Designing an antibody Fv against the SH2B3 PH domain

A leucine flanked by an arginine and a glutamate marks this site on the PH domain of human SH2B adapter protein 3. It sits in a loop, offering a hydrophobic side chain between two opposite charges.

Target sequence: EALKEAVLRYSLADEASMDSGARWQRGRLALRRAPGPDGPDRVLELFDPPKSSRPKLQAACSSIQEVRWCTRLEMPDNLYTFVLKVKDRTDIIFEVGDEQQLNSWMAELSECTG

Starting Fv: VH: QVQLVQSGAEVKKPGASVKVSCKASGYTFTSFLINWMRQAPGQGLEWMGWISPNSGETTYADKFQGRVTFTLDTSISTAYMELSRLRSDDTAVYYCARHRRIPVRIDYWGQGTLVTVSS VL: DVVMTQSPLSLPVTLGQPASISCRSSQSKNPNGQPPMLHWYLQKPGQSPQLLIYLVSNRFSGVPDRFSGSGSGTDFTLKISRVEAEDVGVYYCMQVGYDSLTFGQGTKLEIK

The predicted pose of the binder on its target:
Amino acid sequence: EALKEAVLRYSLADEASMDSGARWQRGRLALRRAPGPDGPDRVLELFDPPKSSRPKLQAACSSIQEVRWCTRLEMPDNLYTFVLKVKDRTDIIFEVGDEQQLNSWMAELSECTG
Amino acid sequence: QVQLVQSGAEVKKPGASVKVSCKASGYTFTSFLINWMRQAPGQGLEWMGWISPNSGETTYADKFQGRVTFTLDTSISTAYMELSRLRSDDTAVYYCARHRRIPVRIDYWGQGTLVTVSS
Amino acid sequence: DVVMTQSPLSLPVTLGQPASISCRSSQSKNPNGQPPMLHWYLQKPGQSPQLLIYLVSNRFSGVPDRFSGSGSGTDFTLKISRVEAEDVGVYYCMQVGYDSLTFGQGTKLEIK
């Protein structure tokens, strides 16, 4: 049962990927409720391909260190992107279809990080 | 090996224009932004703007808006900076530099092109 | 507009002694609420600038560990634990903003 989900594009933000002209991939990003060590928590899951039954990446919202819009210097060619930094993981950039979708994801994920 | 090789020094009169080239090699040209900076003699570095070789998008620093134009020839992996209506205080070494996106940083610089503007 | 202020602007140092350069930003955040990124560059005599420290404290590849960076908010510091002859040059801090870059005025390090 997902609190929020969408099919979107994502890209890993590591130096090797960026040096090779890293390509966008399609995935399904889903936020769902889950039990946590300190009571109820939320878990962010990325599925690639979008219909996969097992997440490629999984992170409790409490482990998300930063979520923010990308700057124009980071993503000059893509208007509606945000970056997600998870503890001990490569940063991930997500692209959504419009500003409302961007703001909706930012609002939801910002509640996870505090 | 990432390299940015710039065109040679130029001497110009006030009111003229100058076009500096920056040829990139050793990486995928369209994957990284190109920034332009200048440095007047004995002075610090000044950012002029950037261009995306992928999309052609540009941003110019306010000081140069209306006088500077960045262009590309992607078939030869080359960026250009043209500065018009030159004044004596435009005398400087002009640099192109490659821009990594995450995290944003300038990692490789051209050798610089001295442009001298004198009457 | 962001202003980056370095001090000192001139830094004569005895070989083998420590050096410290400060950099202050007029702004601590970008329009999207995120802190701006802060980097340090060295321009050796007759050369183009080269990246030394990125994201406040990370040494770029090949940079000796006698160089260190620190700071937060608007105040940042570059330190050299023992200055060597090859460290001569002009040091710049540079802040990455939302759509623009801003350099400090530069600090010229010279051996006494």
């Amino acid at each position: 049962e997902a609190l929020k989900e969408a099919v979107l594009r994502y890209s890993l933000a590591d130096e090797a990927s960026m040096d090779s002209g890293a390509r966008w991939q399609r995935g399904r990003l889903a936020l769902r409720r889950a039990p946590g060590p300190d009571g109820p928590d939320r878990v962010l899951e990325l599925f690639d391909p979008p219909k996969s039954s097992r997440p490629k990446l999984q992170a409790a919202c409490s482990s998300i260190q930063e979520v923010r819009w990308c700057t124009r210097l980071e993503m000059p060619d893509n208007l509606y992107t945000f970056v997600l930094k998870v503890k001990d993981r490569t940063d991930i950039i997500f692209e959504v279809g419009d500003e409302q979708q961007l703001n909706s994801w930012m609002a939801e994920l910002s509640e996870c990080t505090g | 090996q990432v390299q940015l090789v710039q065109s040679g020094a130029e001497v110009k009169k006030p009111g003229a224009s100058v076009k500096v080239s920056c040829k990139a090699s050793g990486y995928t040209f369209t994957s990284f932004l190109i920034n332009w900076m200048r440095q007047a003699p004995g002075q610090g570095l000044e950012w002029m703007g950037w261009i995306s070789p992928n999309s052609g998008e540009t941003t110019y620093a306010d000081k140069f808006q209306g006088r500077v134009t960045f262009t590309l020839d992607t078939s030869i992996s080359t960026a250009y900076m043209e500065l018009s209506r030159l004044r004596s205080d435009d005398t400087a070494v002009y640099y192109c530099a490659r821009h990594r996106r995450i995290p944003v940083r300038i990692d490789y610089w051209g050798q610089g092109t001295l442009v001298t503007v004198s009457s | 507009d962001v202003v980056m202020t370095q001090s000192p602007l001139s830094l004569p140092v005895t070989l083998g002694q420590p050096a410290s350069i400060s950099c202050r930003s007029s702004q601590s955040k970008n329009p999207n609420g995120q802190p701006p990124m802060l980097h340090w560059y060295l321009q050796k005599p007759g050369q183009s600038p080269q990246l030394l420290i990125y994201l406040v404290s990370n040494r770029f590849s090949g940079v000796p560990d006698r160089f260190s960076g620190s700071g937060s908010g608007t105040d940042f510091t570059l330190k050299i634990s023992r200055v060597e002859a090859e460290d001569v040059g002009v040091y710049y801090c540079m802040q990455v903003g939302y759509d623009s870059l801003t350099f400090g005025q530069g600090t010229k390090l010279e051996i006494k």

Binder residues carry the label VH or VL, and all others belong to the target. Numbering is sequential along each chain, without an antibody scheme. Structures and outcomes alike are computed, so treat them as plausible estimates rather than measurements. Each variant is built on and compared with the current lead, initially the starting Fv.

Variant 1. VH Arg100Lys leaves predicted affinity about the same. In CDR-H3, lysine rests against Glu15 and forms salt bridges with Glu15 and Asp19, just as arginine does, although VH Ile102 loses contact with Ala13. Either positive side chain seems to serve in this setting, and the current lead keeps arginine.

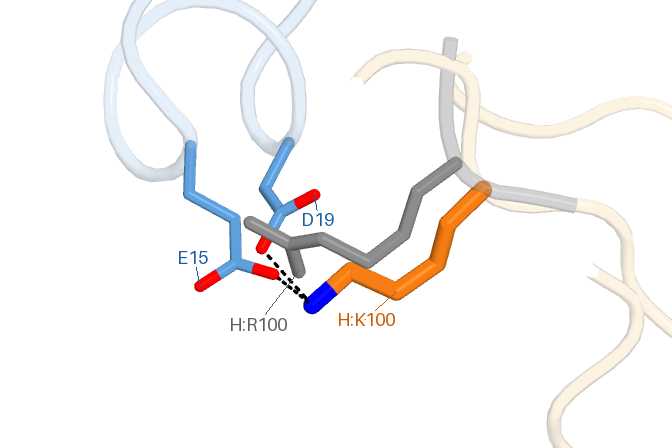
VH Arg100Lys, with the old side chain in gray, the new one in orange, and target Glu15 and Asp19 in blue. Dashes in these pictures mark polar contacts in a single prediction; some don't hold up in repeat predictions, and the text doesn't count them.

Variant 2. With VH Pro103Gly, predicted affinity decreases. This CDR-H3 proline has no consistent contact with the target, yet the glycine variant cannot be placed with confidence. Proline restricts a backbone while glycine frees it, so the proline may hold the loop in a useful shape. It stays.

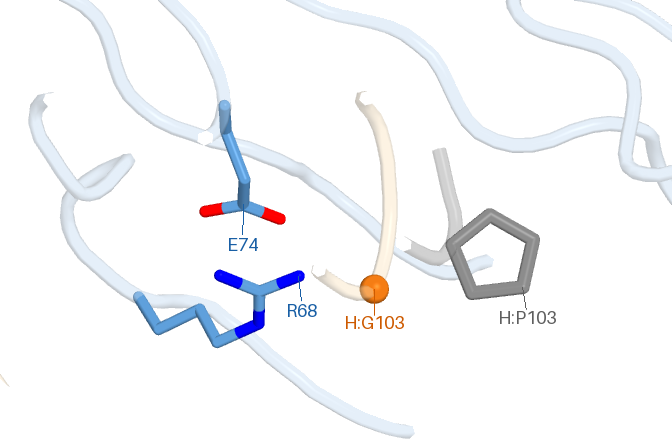
VH Pro103Gly, shown with target Arg68 and Glu74.

Variant 3. VL Met37Arg makes the Fv less likely to bind, by the model. The CDR-L1 methionine lies against Glu74, whereas arginine brings a positive charge close to Arg68. Repulsion plausibly outweighs the contacts gained elsewhere, including a salt bridge from VH Arg98 to Asp19. The replacement is dropped.

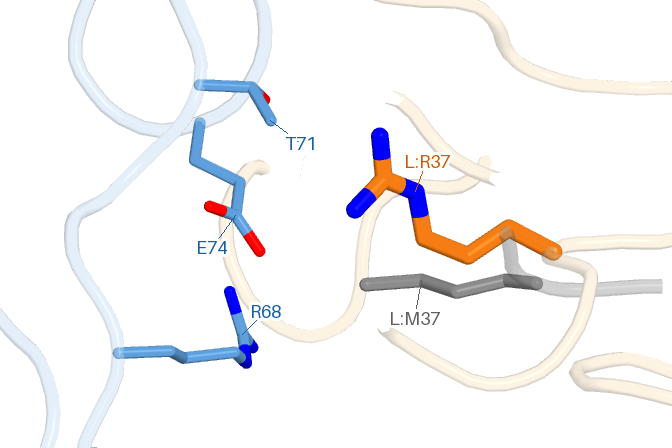
VL Met37Arg near target Arg68, Thr71 and Glu74.

Variant 4. For VH Ser52Lys, predicted affinity decreases sharply. The small CDR-H2 serine hydrogen-bonds to Asp77, and with lysine the model finds no reliable arrangement of the complex. Although lysine complements aspartate in charge, it is probably too long for this space. Serine remains.

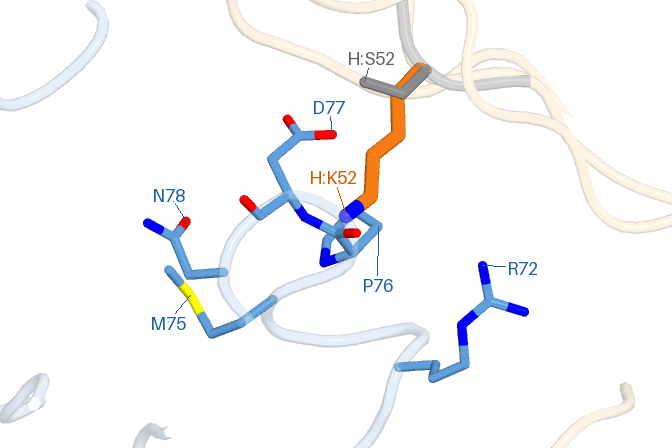
VH Ser52Lys laid onto the earlier design's pose, with target Arg72, Met75, Pro76, Asp77 and Asn78.

Variant 5. VH Trp50Glu has little effect on predicted affinity and is not kept. The CDR-H2 tryptophan covers Arg72, Leu73 and Pro76, while glutamate touches only Leu73. VH Trp47 and VH Thr59 now meet Leu73, perhaps offsetting the missing ring and lost contacts with Asp19 and the Leu73 backbone.

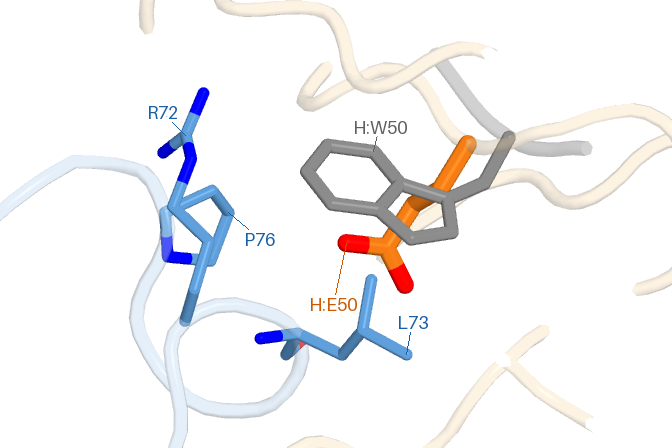
VH Trp50Glu with target Arg72, Leu73 and Pro76.

Variant 6. After VL Ser100Val, the Fv is about as likely to bind, by the model. Both residues merely graze Leu73 from CDR-L3, so the added hydrophobic surface apparently goes unused. The current lead stands.

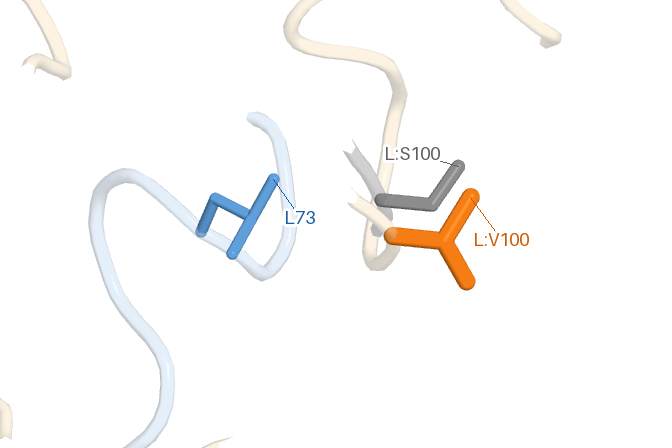
VL Ser100Val beside target Leu73.

Variant 7. VH Arg101Thr decreases predicted affinity. From CDR-H3, arginine lies against Met18, Glu74 and Pro76, and threonine retains only Glu74. Arginine's value may lie in its reach, which spans two target loops. It is retained.

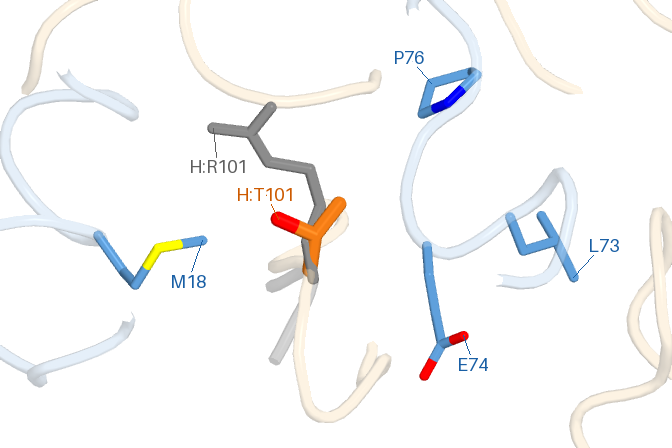
VH Arg101Thr with target Met18, Leu73, Glu74 and Pro76.

Variant 8. With VL Asp99Leu, binding is less likely by the model, so aspartate stays. Both CDR-L3 side chains touch Arg72, but leucine removes a negative charge beside that arginine, a possible cause. The hydrogen bond from VH Thr59 to Arg72 also disappears.

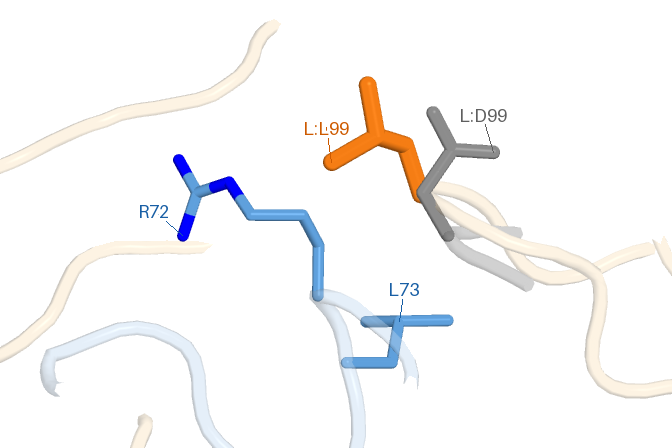
VL Asp99Leu near target Arg72 and Leu73.

Variant 9. VL Gln34Trp lowers predicted affinity and is set aside. Glutamine and tryptophan both lean on Arg68 from CDR-L1, so the larger ring gains no new partner. VH Ile102 loses Ala13, but that also happens in variant 1 without penalty, leaving this result unexplained.

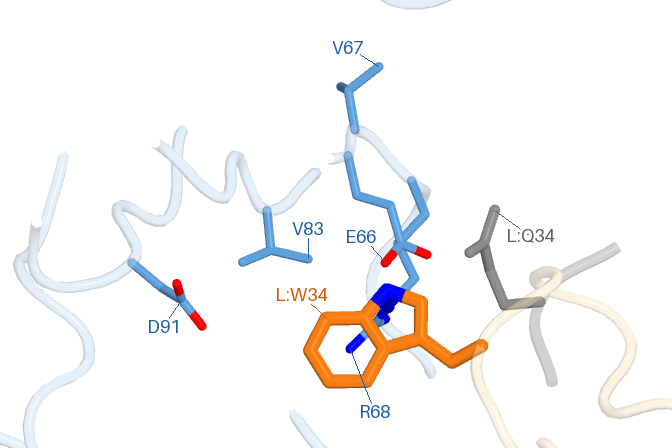
VL Gln34Trp with target Glu66, Val67, Arg68, Val83 and Asp91.

Variant 10. VH Asp107Val increases predicted affinity, and this variant becomes the current lead. Neither residue makes a lasting target contact from this CDR-H3 position, so the effect looks indirect. VH Arg98 gains a salt bridge to Asp19, perhaps freed by the removal of a nearby negative charge. VH Leu33 also reaches Leu73, and VH Ile102 reaches Val83, while CDR-H2 gives up a contact with Pro76 and hydrogen bonds to Asp77 and Arg72.

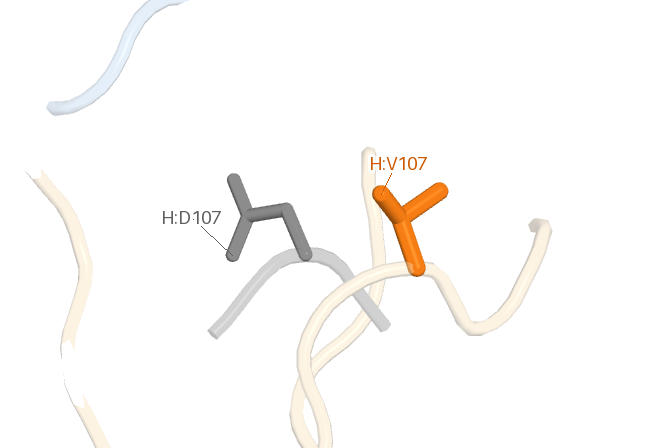
VH Asp107Val, with no target residue close enough to be drawn.

Variant 11. With VL Asn32Gln, predicted affinity holds steady. Asparagine in CDR-L1 rests on Trp69, whereas the longer glutamine only brushes it, suggesting that a close fit here matters little. Asparagine stays.

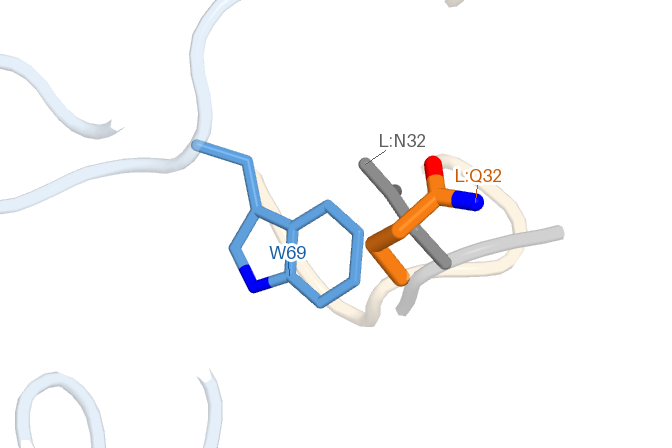
VL Asn32Gln beside target Trp69.

Variant 12. VH Ser31Phe makes no appreciable difference to predicted affinity and is not adopted. Serine in CDR-H1 scarcely reaches Ser20 and Gly21, while phenylalanine settles against both. These small loop residues probably offer a ring little hydrophobic surface to bury.

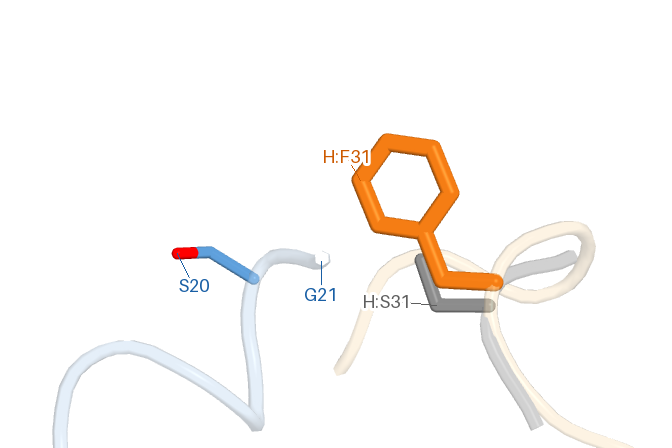
VH Ser31Phe with target Ser20 and Gly21.

Variant 13. VH Tyr108Phe leaves the modelled likelihood of binding much as it was. Removing the hydroxyl ends a marginal contact between CDR-H3 and Asp19. Elsewhere, VH Arg100 gains a salt bridge to Asp19 and VH Trp50 loses Leu73, changes that may cancel. Tyrosine is kept.

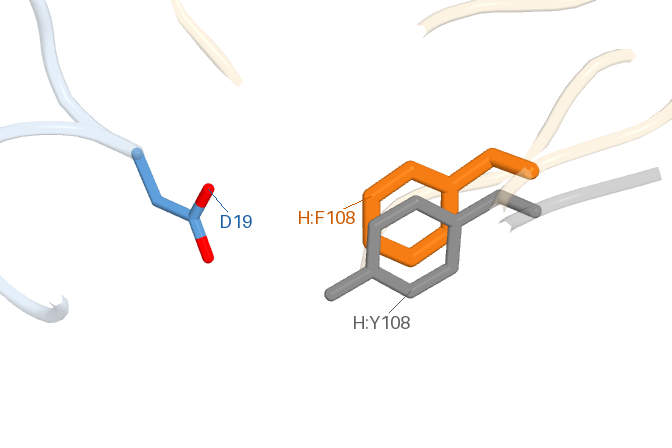
VH Tyr108Phe near target Asp19.

Variant 14. VH Arg100Lys, now tried alongside VH Val107, increases predicted affinity. In this background arginine has no stable target contact, whereas lysine forms a salt bridge with Glu15. In variant 1 arginine already makes that bridge, which may explain why the same replacement is neutral there. Lysine joins the current lead.

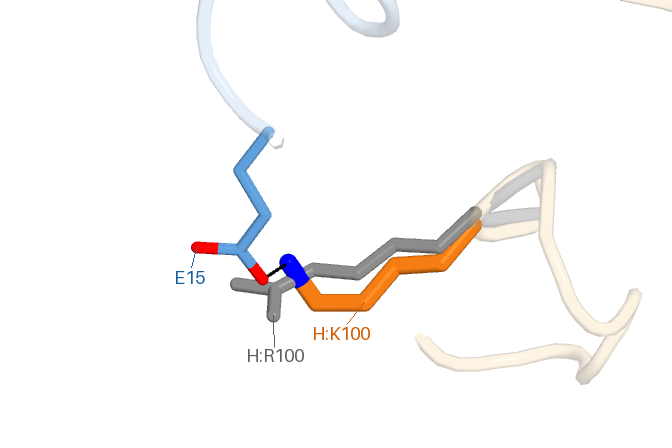
VH Arg100Lys beside target Glu15.

Variant 15. With VL Met37Leu, the Fv is more likely to bind, by the model, and the replacement is carried forward. Methionine by now only skims Arg68, Thr71 and Glu74. Leucine sits against Arg68, without the like charge introduced in variant 3. VH Tyr27 and VH Thr28 also engage the Asp19 loop, while losses include the salt bridge from VH Lys100 to Glu15. The benefit may therefore reflect a wider shift in fit.

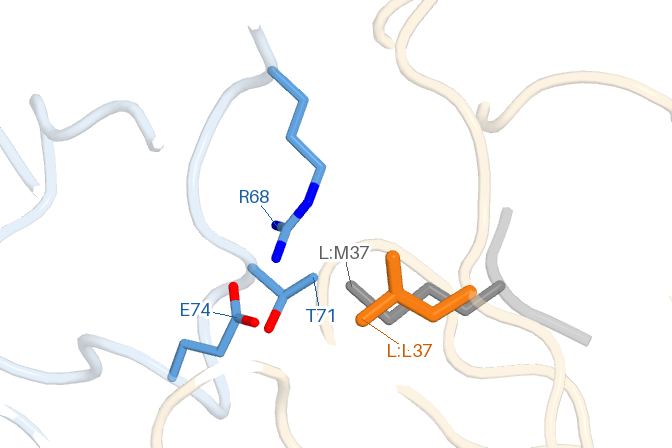
VL Met37Leu with target Arg68, Thr71 and Glu74.

Variant 16. VH Leu33Gly leaves predicted affinity essentially unchanged. Glycine gives up the CDR-H1 leucine's contacts with Leu73 and Pro76, but VH Trp50 picks up Pro76 and VH Phe32 meets Met18, possibly compensating. The current lead keeps leucine.

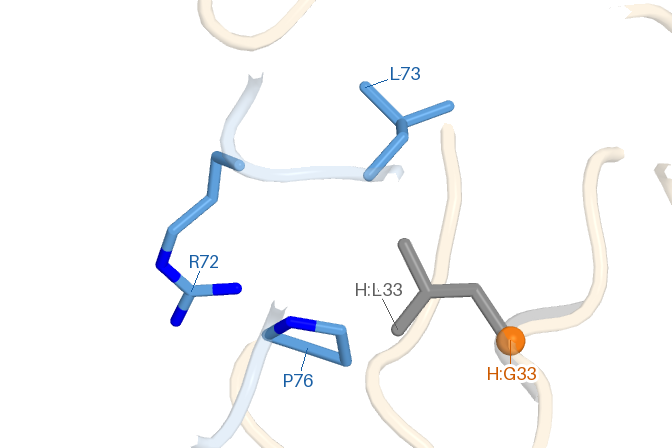
VH Leu33Gly near target Arg72, Leu73 and Pro76.

The best design overall is variant 15, carrying VH Arg100Lys + VH Asp107Val + VL Met37Leu. Its predicted affinity is far higher than that of the starting Fv, and its interface is modelled with confidence.

Final Fv: VH: QVQLVQSGAEVKKPGASVKVSCKASGYTFTSFLINWMRQAPGQGLEWMGWISPNSGETTYADKFQGRVTFTLDTSISTAYMELSRLRSDDTAVYYCARHKRIPVRIVYWGQGTLVTVSS VL: DVVMTQSPLSLPVTLGQPASISCRSSQSKNPNGQPPLLHWYLQKPGQSPQLLIYLVSNRFSGVPDRFSGSGSGTDFTLKISRVEAEDVGVYYCMQVGYDSLTFGQGTKLEIK

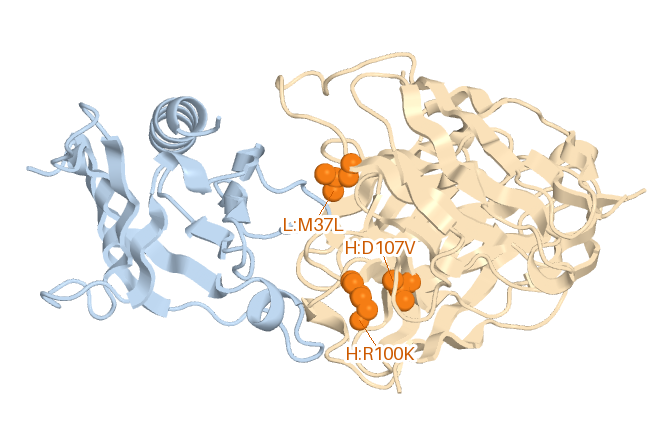
The whole final complex, with the target in pale blue, the binder in pale orange, and side chains that differ from the start as orange spheres.

The predictions favor a binder that surrounds Leu73 with hydrophobic side chains and matches the site's charges. VH Leu33, VH Trp50, VH Val104 and VL Leu101 supply the cover, although the first two each tolerate a drastic replacement. Acidic VH Glu57 and VL Asp99 meet Arg72, VL Tyr98 hydrogen-bonds to its backbone, and VH Arg98 pairs with Asp19. Near Asp77, the modelled fit uses small polar residues, VH Ser52 and VH Asn54.

In CDR-H3, the model prefers a long arginine at VH 101, proline at VH 103, valine over aspartate at VH 107 and, with that valine present, lysine at VH 100. Facing Arg68, it prefers uncharged leucine at VL 37. The predictions argue against positive charge at that position, lysine at VH 52, glycine at VH 103, tryptophan at VL 34 and leucine at VL 99. Extra hydrophobic surface at the rim, at VH 31 or VL 100, brings no predicted gain.